Researcher: What surface does the binder cover?

Modeller: A patch of strands and neighbouring loops on a C-type lysozyme inhibitor domain-containing protein from Sphingomonadales. It mixes acidic and small polar side chains with prolines and other nonpolar residues. The structures are computed, and every effect on binding comes from a calculated interface score, with no measurement behind it.

Researcher: The binder is an antibody Fv, with VH and VL each numbered sequentially.

The target sequence: MLAGCSGTDTADTSSNNQAEAPPVAMPPPIVASHTYRCVGGDVIYVDFLKDELSINVRQGSSGPSARLTAPAPDSTYAGNGMTLTVSGKDIDVREPGKPSRKCARA

The starting design: VH: QVQLVQSGAEVKKPGASVKVSCKAFGYTFTERAIHWVRQAPGQGLEWVGWILPYNGKSNYAQKFQGRVTMTRDTSISTAYMELSRLRSDDTAVYYCARPYELETGWGIWGQGTMVTVSS VL: DIQMTQSPSSVSASVGDRVTIACRASESISKILNWYQQRPGKAPQLLIYAASNLHSGVPSRFSGSGSGTDFTLTINSLQPEDFATYYCQQKFGAPLTFGGGTKLEIK

Co-folded model of the target and the binder:
């Protein structure tokens, strides 16, 4: 079966966990994780990845993780119907059918 | 303390190539993308592309595809932009830039490298 | 590509005046709009990020506003050192694009 994921700080894309099926490309390492508190009480967790083109977003501590991507470093992240824009220590989160949410880093 | 220092001015003939360097100081070089921007004399700013120093991935504005190559040497904390098949309208100051902090605008700019292309 | 249009292309004003520079995006860019000042012979310097946040060390006479497609940079009580060219930049989408610039000349 598939190898466990064990990322490094290098740009090594090989699977690191045994001689098995061709390695699955490892996601870039997480380089920062922040918690954001939104107007209205929502909490959003964001992992920023080393490629500066990807983030993982969770809404609430038990929500599913979603991967969002940007077309350029420090550009707007999008995916799964959501957009997330970073502005200093704040984020602006937009989803279909919801008003935008402004959230501050905790 | 965070600083980008670029190589000196270049004078080139049409058809040649130029390689501009951008050396990073005061931070971990691999932690931030480097953007390249140029400015022809008396003109506005034009984005050329970006490079991610940690893995060398880059992306170029369509107008420069096939003529620009962005590279880096992480052992000396230096990014490079090479422009080939130079034309007189490539005469410009070339800048490297990065955000001051993640999530901000580009607060850190190199001093610029004048590249003059004349016959 | 997202086109950024600045107006006016140039403006003359006196020390102490209030000056407003406009920047219009060809499609919504939310608030992901930066302003740069470029003095003659110098690299651009960041003034404002995300439409309205002053970069560290920027005087409070500078302010920015706007969202969506229409943005403004305002300089209150213009000073002699504000003689420069001002550029807006969107970072909402790729390619990253700049406005054409507004040259501010002090009478």
């Amino acid at each position: 079966m598939l190898a466990g994921c064990s990322g490094t700080d290098t740009a090594d894309t090989s699977s690191n966990n045994q001689a098995e099926a061709p390695p699955v490309a490892m996601p870039p390492p997480i380089v920062a994780s922040h918690t954001y508190r939104c107007v209205g009480g929502d909490v959003i967790y964001v992992d920023f990845l080393k490629d500066e083109l990807s983030i993982n977003v969770r809404q609430g501590s038990s929500g599913p993780s979603a991967r969002l991507t940007a077309p350029a470093p420090d550009s707007t992240y999008a995916g799964n119907g959501m957009t997330l824009t970073v502005s200093g220590k704040d984020i602006d989160v937009r989803e279909p059918g919801k008003p935008s949410r402004k959230c501050a880093r905790a | 303390q965070v600083q980008l220092v670029q190589s000196g001015a270049e004078v080139k003939k049409p058809g040649a190539s130029v390689k501009v360097s951008c050396k990073a100081f005061g931070y971990t070089f691999t932690e931030r993308a480097i953007h390249w921007v140029r400015q022809a004399p008396g003109q506005g700013l034009e984005w050329v592309g970006w490079i991610l120093p940690y893995n060398g991935k880059s992306n170029y504005a369509q107008k420069f595809q096939g003529r620009v190559t962005m590279t880096r040497d992480t052992s000396i904390s230096t990014a490079y932009m090479e422009l080939s098949r130079l034309r007189s309208d490539d005469t410009a100051v070339y800048y490297c830039a990065r955000p001051y902090e993640l999530e901000t605008g580009w607060g850190i700019w190199g001093q610029g490298t004048m590249v003059t292309v004349s016959s | 590509d997202i086109q950024m249009t600045q107006s006016p292309s140039s403006v003359s004003a006196s020390v102490g005046d209030r000056v407003t520079i406009a920047c219009r995006a060809s499609e919504s860019i939310s608030k992901i709009l930066n302003w740069y000042q470029q003095r003659p012979g110098k690299a651009p310097q960041l003034l404002i990020y995300a439409a309205s946040n002053l970069h560290s060390g920027v005087p409070s006479r500078f302010s920015g506003s706007g969202s969506g497609t229409d943005f403004t940079l305002t300089i209150n009580s213009l000073q002699p050192e504000d003689f420069a060219t001002y550029y807006c930049q969107q970072k909402f989408g790729a390619p990253l694009t700049f406005g054409g610039g507004t040259k501010l000349e002090i009478k």

What does VH E103G do in CDR-H3?

Modeller: Predicted affinity rises sharply, and the substitution is kept. The glutamate rests against target V86, whereas the glycine backbone hydrogen-bonds to target D74 and the backbone of G88. VH L102 also gains contact with target D74. Removing an acidic side chain near an aspartate, while making the loop more flexible, probably lets the main chain settle closer.

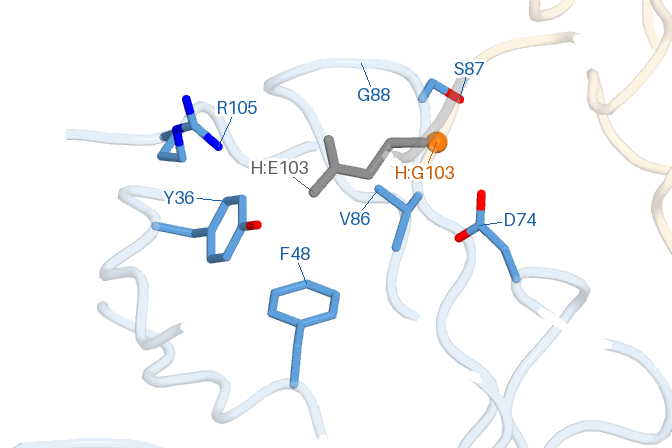
VH E103G near target D74, V86 and G88, with the old side chain gray, the new one orange and target residues blue. These views use one predicted model apiece and draw its polar contacts as dashes; the description keeps to bonds found in a majority of the models.

Researcher: What about VH G103P with VL A94V in CDR-L3?

Modeller: This mutant ranks worse than the best design so far. Proline trades the glycine's hydrogen bonds for contact with target V86, while valine keeps target P71 and adds A72. Proline is rigid and lacks a backbone NH, making it the likelier cause, but neither substitution is isolated.

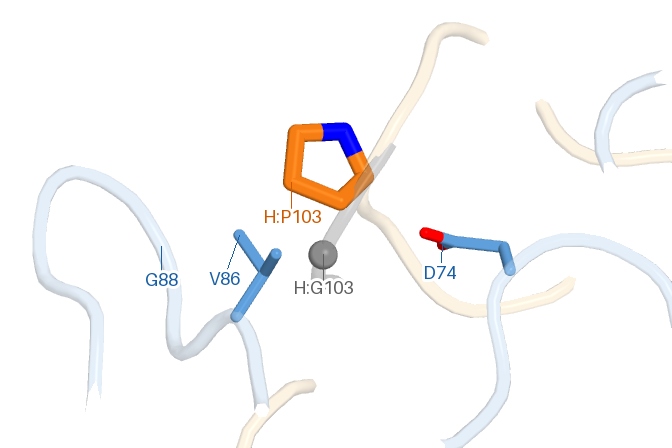
VH G103P with target D74, V86 and G88.

Researcher: And VH L52F in CDR-H2?

Modeller: It is predicted to be neutral, so leucine stays. The ring keeps contact with target D51 and exchanges L53 for E52. Other contacts come and go, with no net benefit from the larger side chain.

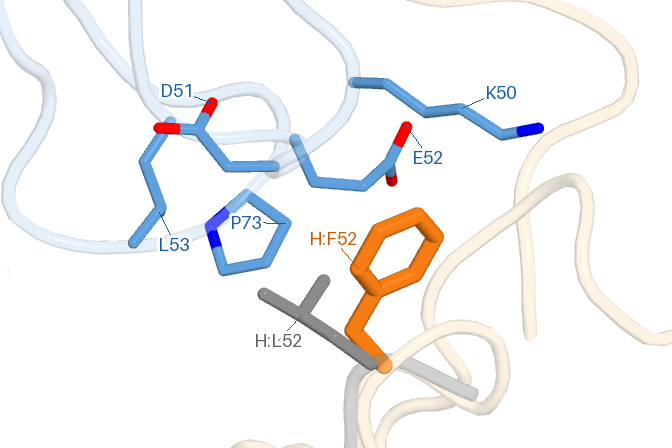
VH L52F beside target D51, E52 and L53.

Researcher: How does VH W50L in CDR-H2 fare with VL I32Q in CDR-L1?

Modeller: Predicted affinity falls. Leucine still meets target A72 and P73 but loses the tryptophan's reach to L53. Glutamine lies against target T85, as isoleucine does. Reduced nonpolar coverage may explain the loss, though either substitution could be responsible.

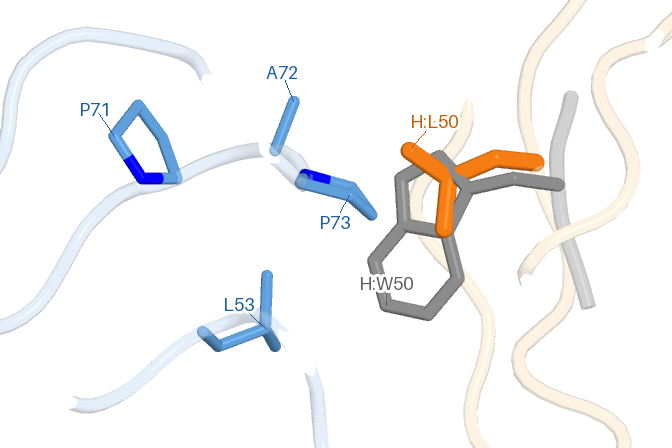
VH W50L with target L53, A72 and P73.

Researcher: What happens with VL K91L in CDR-L3?

Modeller: It brings a predicted gain and is carried forward. Lysine forms a salt bridge with target D74; leucine instead rests against that aspartate and hydrogen-bonds through its backbone to target S75. VH G103 loses its bond to target D74, but VH H35 now bonds to that residue and the target P73 backbone. Burying a lysine's charge is costly, so neutral partners may suit this aspartate better.

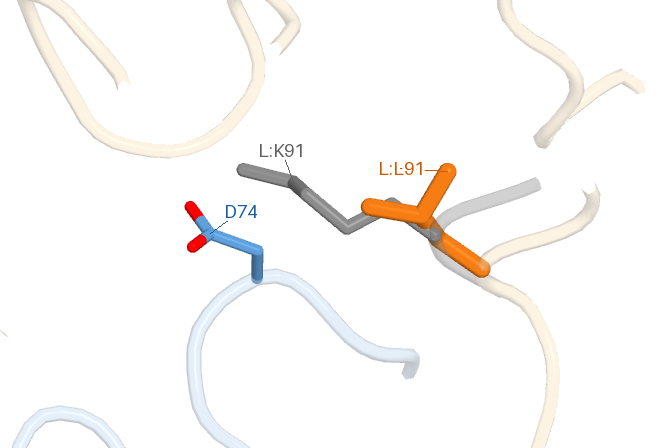
VL K91L next to target D74.

Researcher: And VH Y54F in CDR-H2?

Modeller: Predicted affinity is about the same, and tyrosine remains. Either ring lies against target K50 and D51, suggesting that the hydroxyl contributes little.

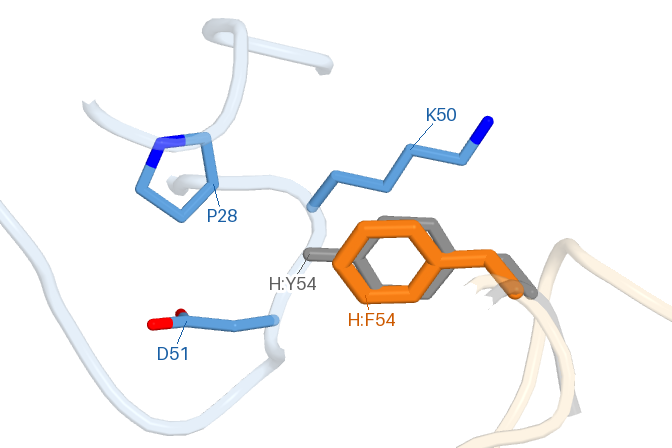
VH Y54F with target K50 and D51.

Researcher: What does VL L96Y do in CDR-L3?

Modeller: It causes a large predicted loss. Tyrosine keeps the leucine's contact with target A72 and adds hydrogen bonds to the backbone of P73 and S75. VH G103 regains its bond to target D74, but VH H35 loses its hold on target P73 and D74. The bulky ring seems to make its bonds at the expense of more valuable ones.

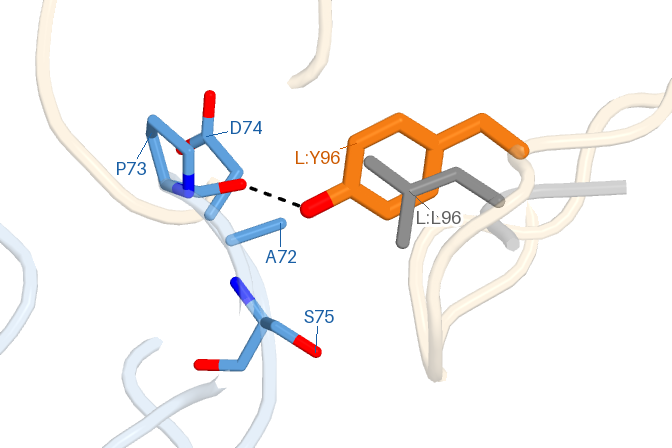
VL L96Y beside target A72, P73, D74 and S75.

Researcher: How about VL I32F/Y49P, pairing CDR-L1 with a framework position?

Modeller: The pair is level by the score and is not kept. Phenylalanine extends the contact at target T85 to D74 and S75, while proline gives up the tyrosine's glancing contact with target S87 and G88. VL L96 also leaves target A72. The effects may cancel, or each may be small.

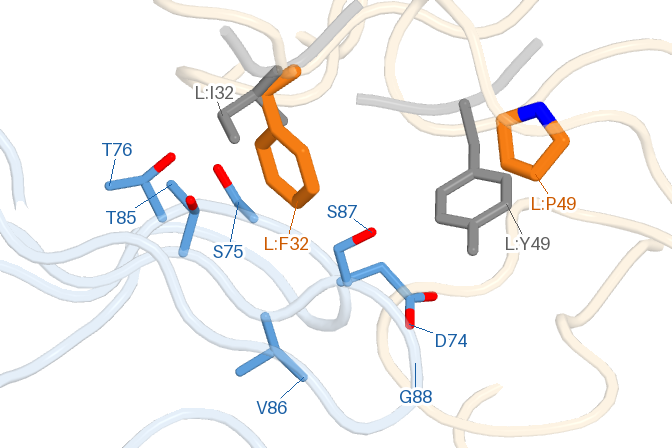
VL I32F/Y49P with target D74, S75, T85, S87 and G88.

Researcher: And VL I32S/Y49N at the same positions?

Modeller: This mutant is superior by the score and becomes the best design so far. Serine exchanges contact with target T85 for a hydrogen bond to T76. Asparagine bonds to the backbone of target V86 and G88, in a region that tyrosine only grazes. The binder repositions: VL L91 pairs backbones with target T76, and VH G103 switches its bond from target G88 to D74. Short polar side chains plausibly suit these hydroxyl and backbone groups, but neither substitution can take sole credit.

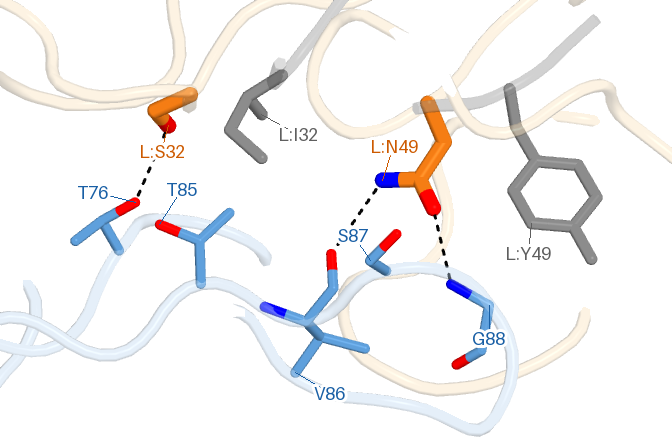
VL I32S/Y49N with target T76, T85, V86 and G88.

Researcher: What about VL K31I in CDR-L1?

Modeller: It ranks about the same, so lysine stays. Isoleucine keeps contact with target D92 and adds T85. A positive charge beside this aspartate appears dispensable.

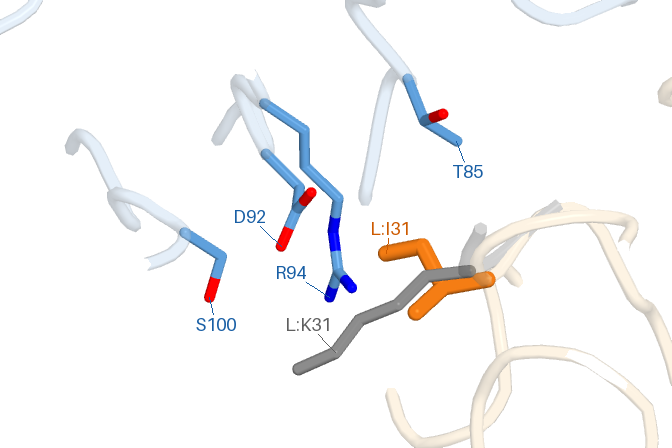
VL K31I near target T85 and D92.

Researcher: How does VH W50Y/Y54L fare?

Modeller: The prediction is neutral, and neither is adopted. Tyrosine keeps target P73 and swaps L53 for A72, while leucine preserves contact with target K50. VH L52 loses target D51, yet this part of CDR-H2 seems to tolerate the smaller pair.

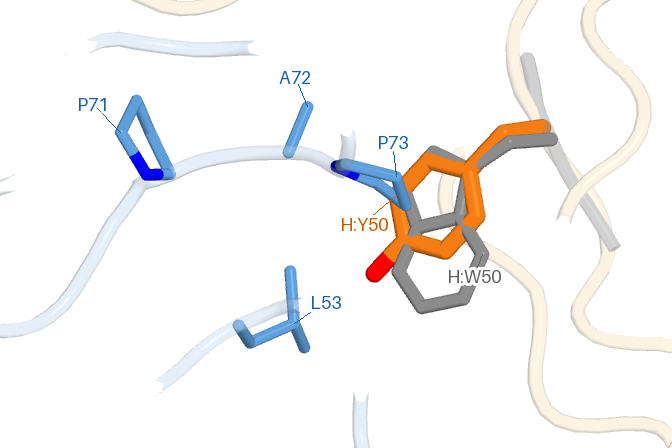
VH W50Y with target L53, A72 and P73.

Researcher: And VH H35L in CDR-H1?

Modeller: It is predicted to be deleterious. Histidine sits against target P73 and hydrogen-bonds to its backbone and to D74. Leucine only brushes that proline, and VH W106 also loses its bond to target D74. A nonpolar side chain apparently cannot sustain this network.

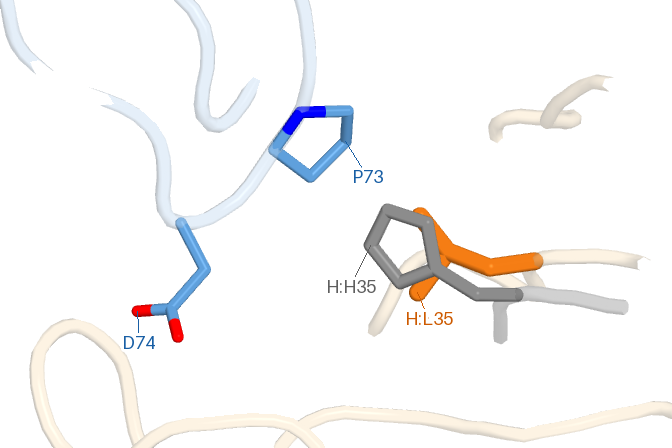
VH H35L beside target P73 and D74.

Researcher: What does VL S32Y do?

Modeller: Predicted affinity drops. The ring lies across target T76 and T85, replacing the serine's hydrogen bond. The binder moves, gaining bonds to target S75, S87 and R94, but VL N49 loses its bond to the target V86 backbone. The added bulk may upset the seating that serine and asparagine allow.

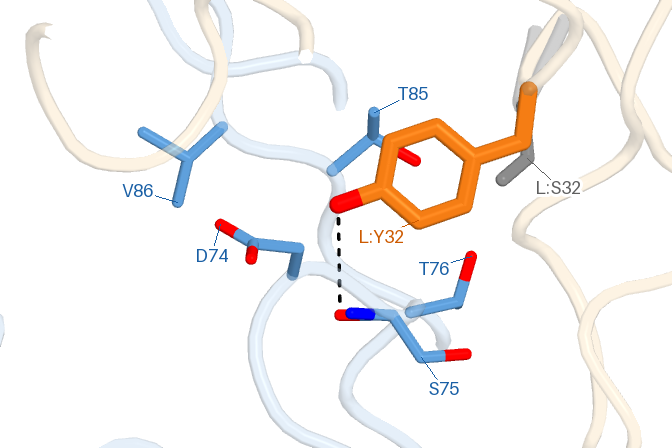
VL S32Y with target T76, T85 and V86.

Researcher: What about VH H35S?

Modeller: It ranks worse. Serine makes no lasting contact with the target, so the histidine's interactions with target P73 and D74 disappear. Although polar, it is probably too short to reach them.

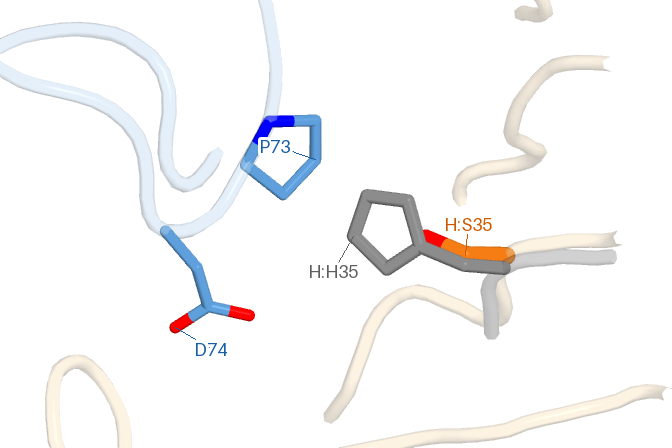
VH H35S near target P73 and D74.

Researcher: And VL L91A?

Modeller: The result is a predicted loss. Alanine retains the backbone bond with target T76, but contacts S75 in place of D74. CDR-H3 contacts also rearrange, with VH G103 losing its bond to target D74. Leucine likely fills space beside the aspartate that a methyl group cannot.

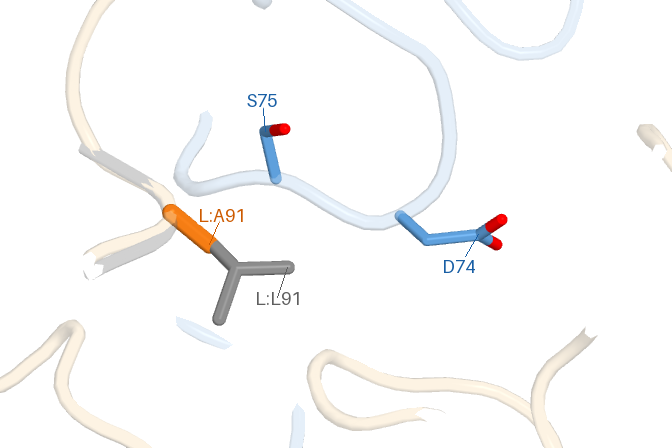
VL L91A with target D74 and S75.

Researcher: How does VH P99H in CDR-H3 compare?

Modeller: It is inferior by the score. Histidine keeps the proline's contact with target D74 and adds a hydrogen bond to it. However, VH G103 switches from target D74 to G88, and VH L102 and T104 lose contacts. Proline may hold the loop in a useful shape, though the contacts alone do not establish that.

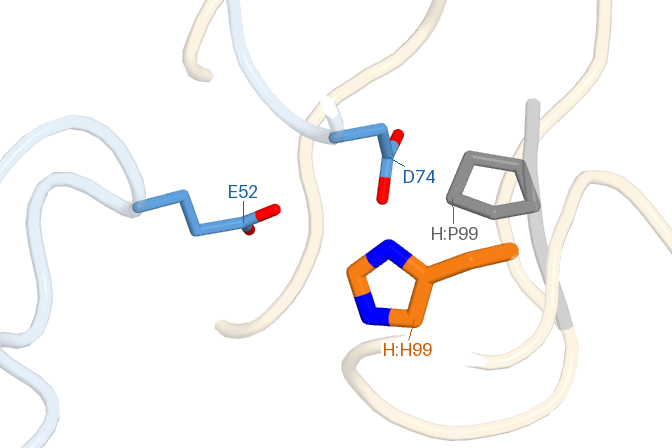
VH P99H with target E52 and D74.

Researcher: What happens with VH H35N?

Modeller: Predicted affinity falls. Asparagine can sometimes mimic histidine's hydrogen bonding, but here it holds neither target P73 nor D74, and VL N49 loses its bonds to the target backbone. The site seems to need the ring's reach as well as its polarity.

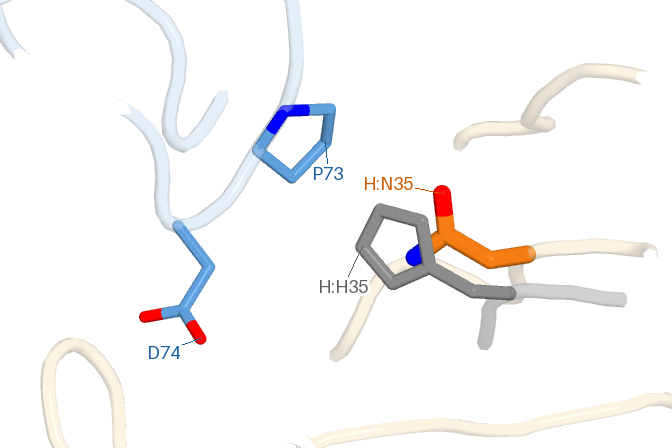
VH H35N beside target P73 and D74.

Researcher: And VH N55F in CDR-H2 with VL S30G in CDR-L1?

Modeller: There is no clear predicted change, so the pair is left out. Phenylalanine reaches target K50 and D51, where asparagine has no stable contact. Serine skims target T83 and R94, and glycine only the latter. Extra contact need not improve a ranking.

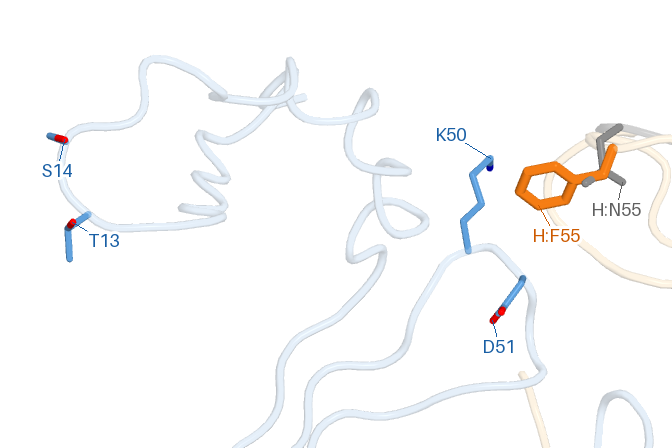
VH N55F near target K50 and D51.

Researcher: Which design is best overall?

Modeller: The one with VH E103G and VL I32S/Y49N/K91L. It ranks far better than the start, and its interface is confidently predicted.

Its sequence: VH: QVQLVQSGAEVKKPGASVKVSCKAFGYTFTERAIHWVRQAPGQGLEWVGWILPYNGKSNYAQKFQGRVTMTRDTSISTAYMELSRLRSDDTAVYYCARPYELGTGWGIWGQGTMVTVSS VL: DIQMTQSPSSVSASVGDRVTIACRASESISKSLNWYQQRPGKAPQLLINAASNLHSGVPSRFSGSGSGTDFTLTINSLQPEDFATYYCQQLFGAPLTFGGGTKLEIK

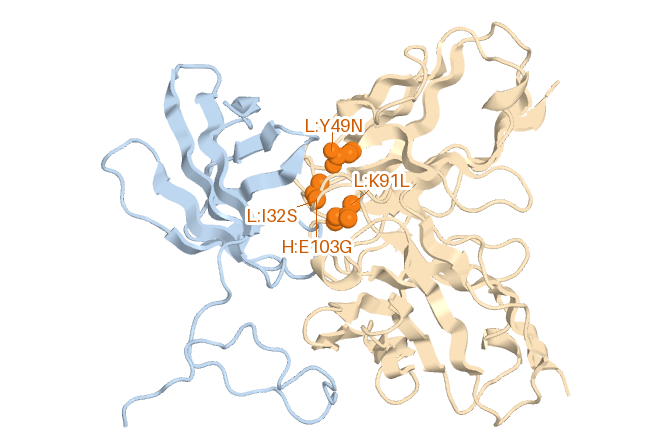
The whole final complex, with the target pale blue, the binder pale orange and side chains that differ from the start as orange spheres.

Researcher: So what does this target want from a binder?

Modeller: The predictions favor enclosing target P73 and D74 with uncharged, closely fitting partners. That means histidine at VH 35 for hydrogen bonds, supported by VH W106, with proline at VH 99, glycine at VH 103 for backbone access, and leucine at VL 91 for nonpolar bulk. At target T76, V86 and G88, they favor the short polar pair VL S32 and N49. An aromatic ring at VH 50 is the safer choice over target P73, while VH 52, VH 54 and VL 31 tolerate the replacements tried.

They disfavor glutamate at VH 103, lysine or alanine at VL 91, tyrosine at VL 32 and especially VL 96, and every replacement tried for VH H35. Above all, they argue against adding a hydrogen bond at the cost of the network around target D74.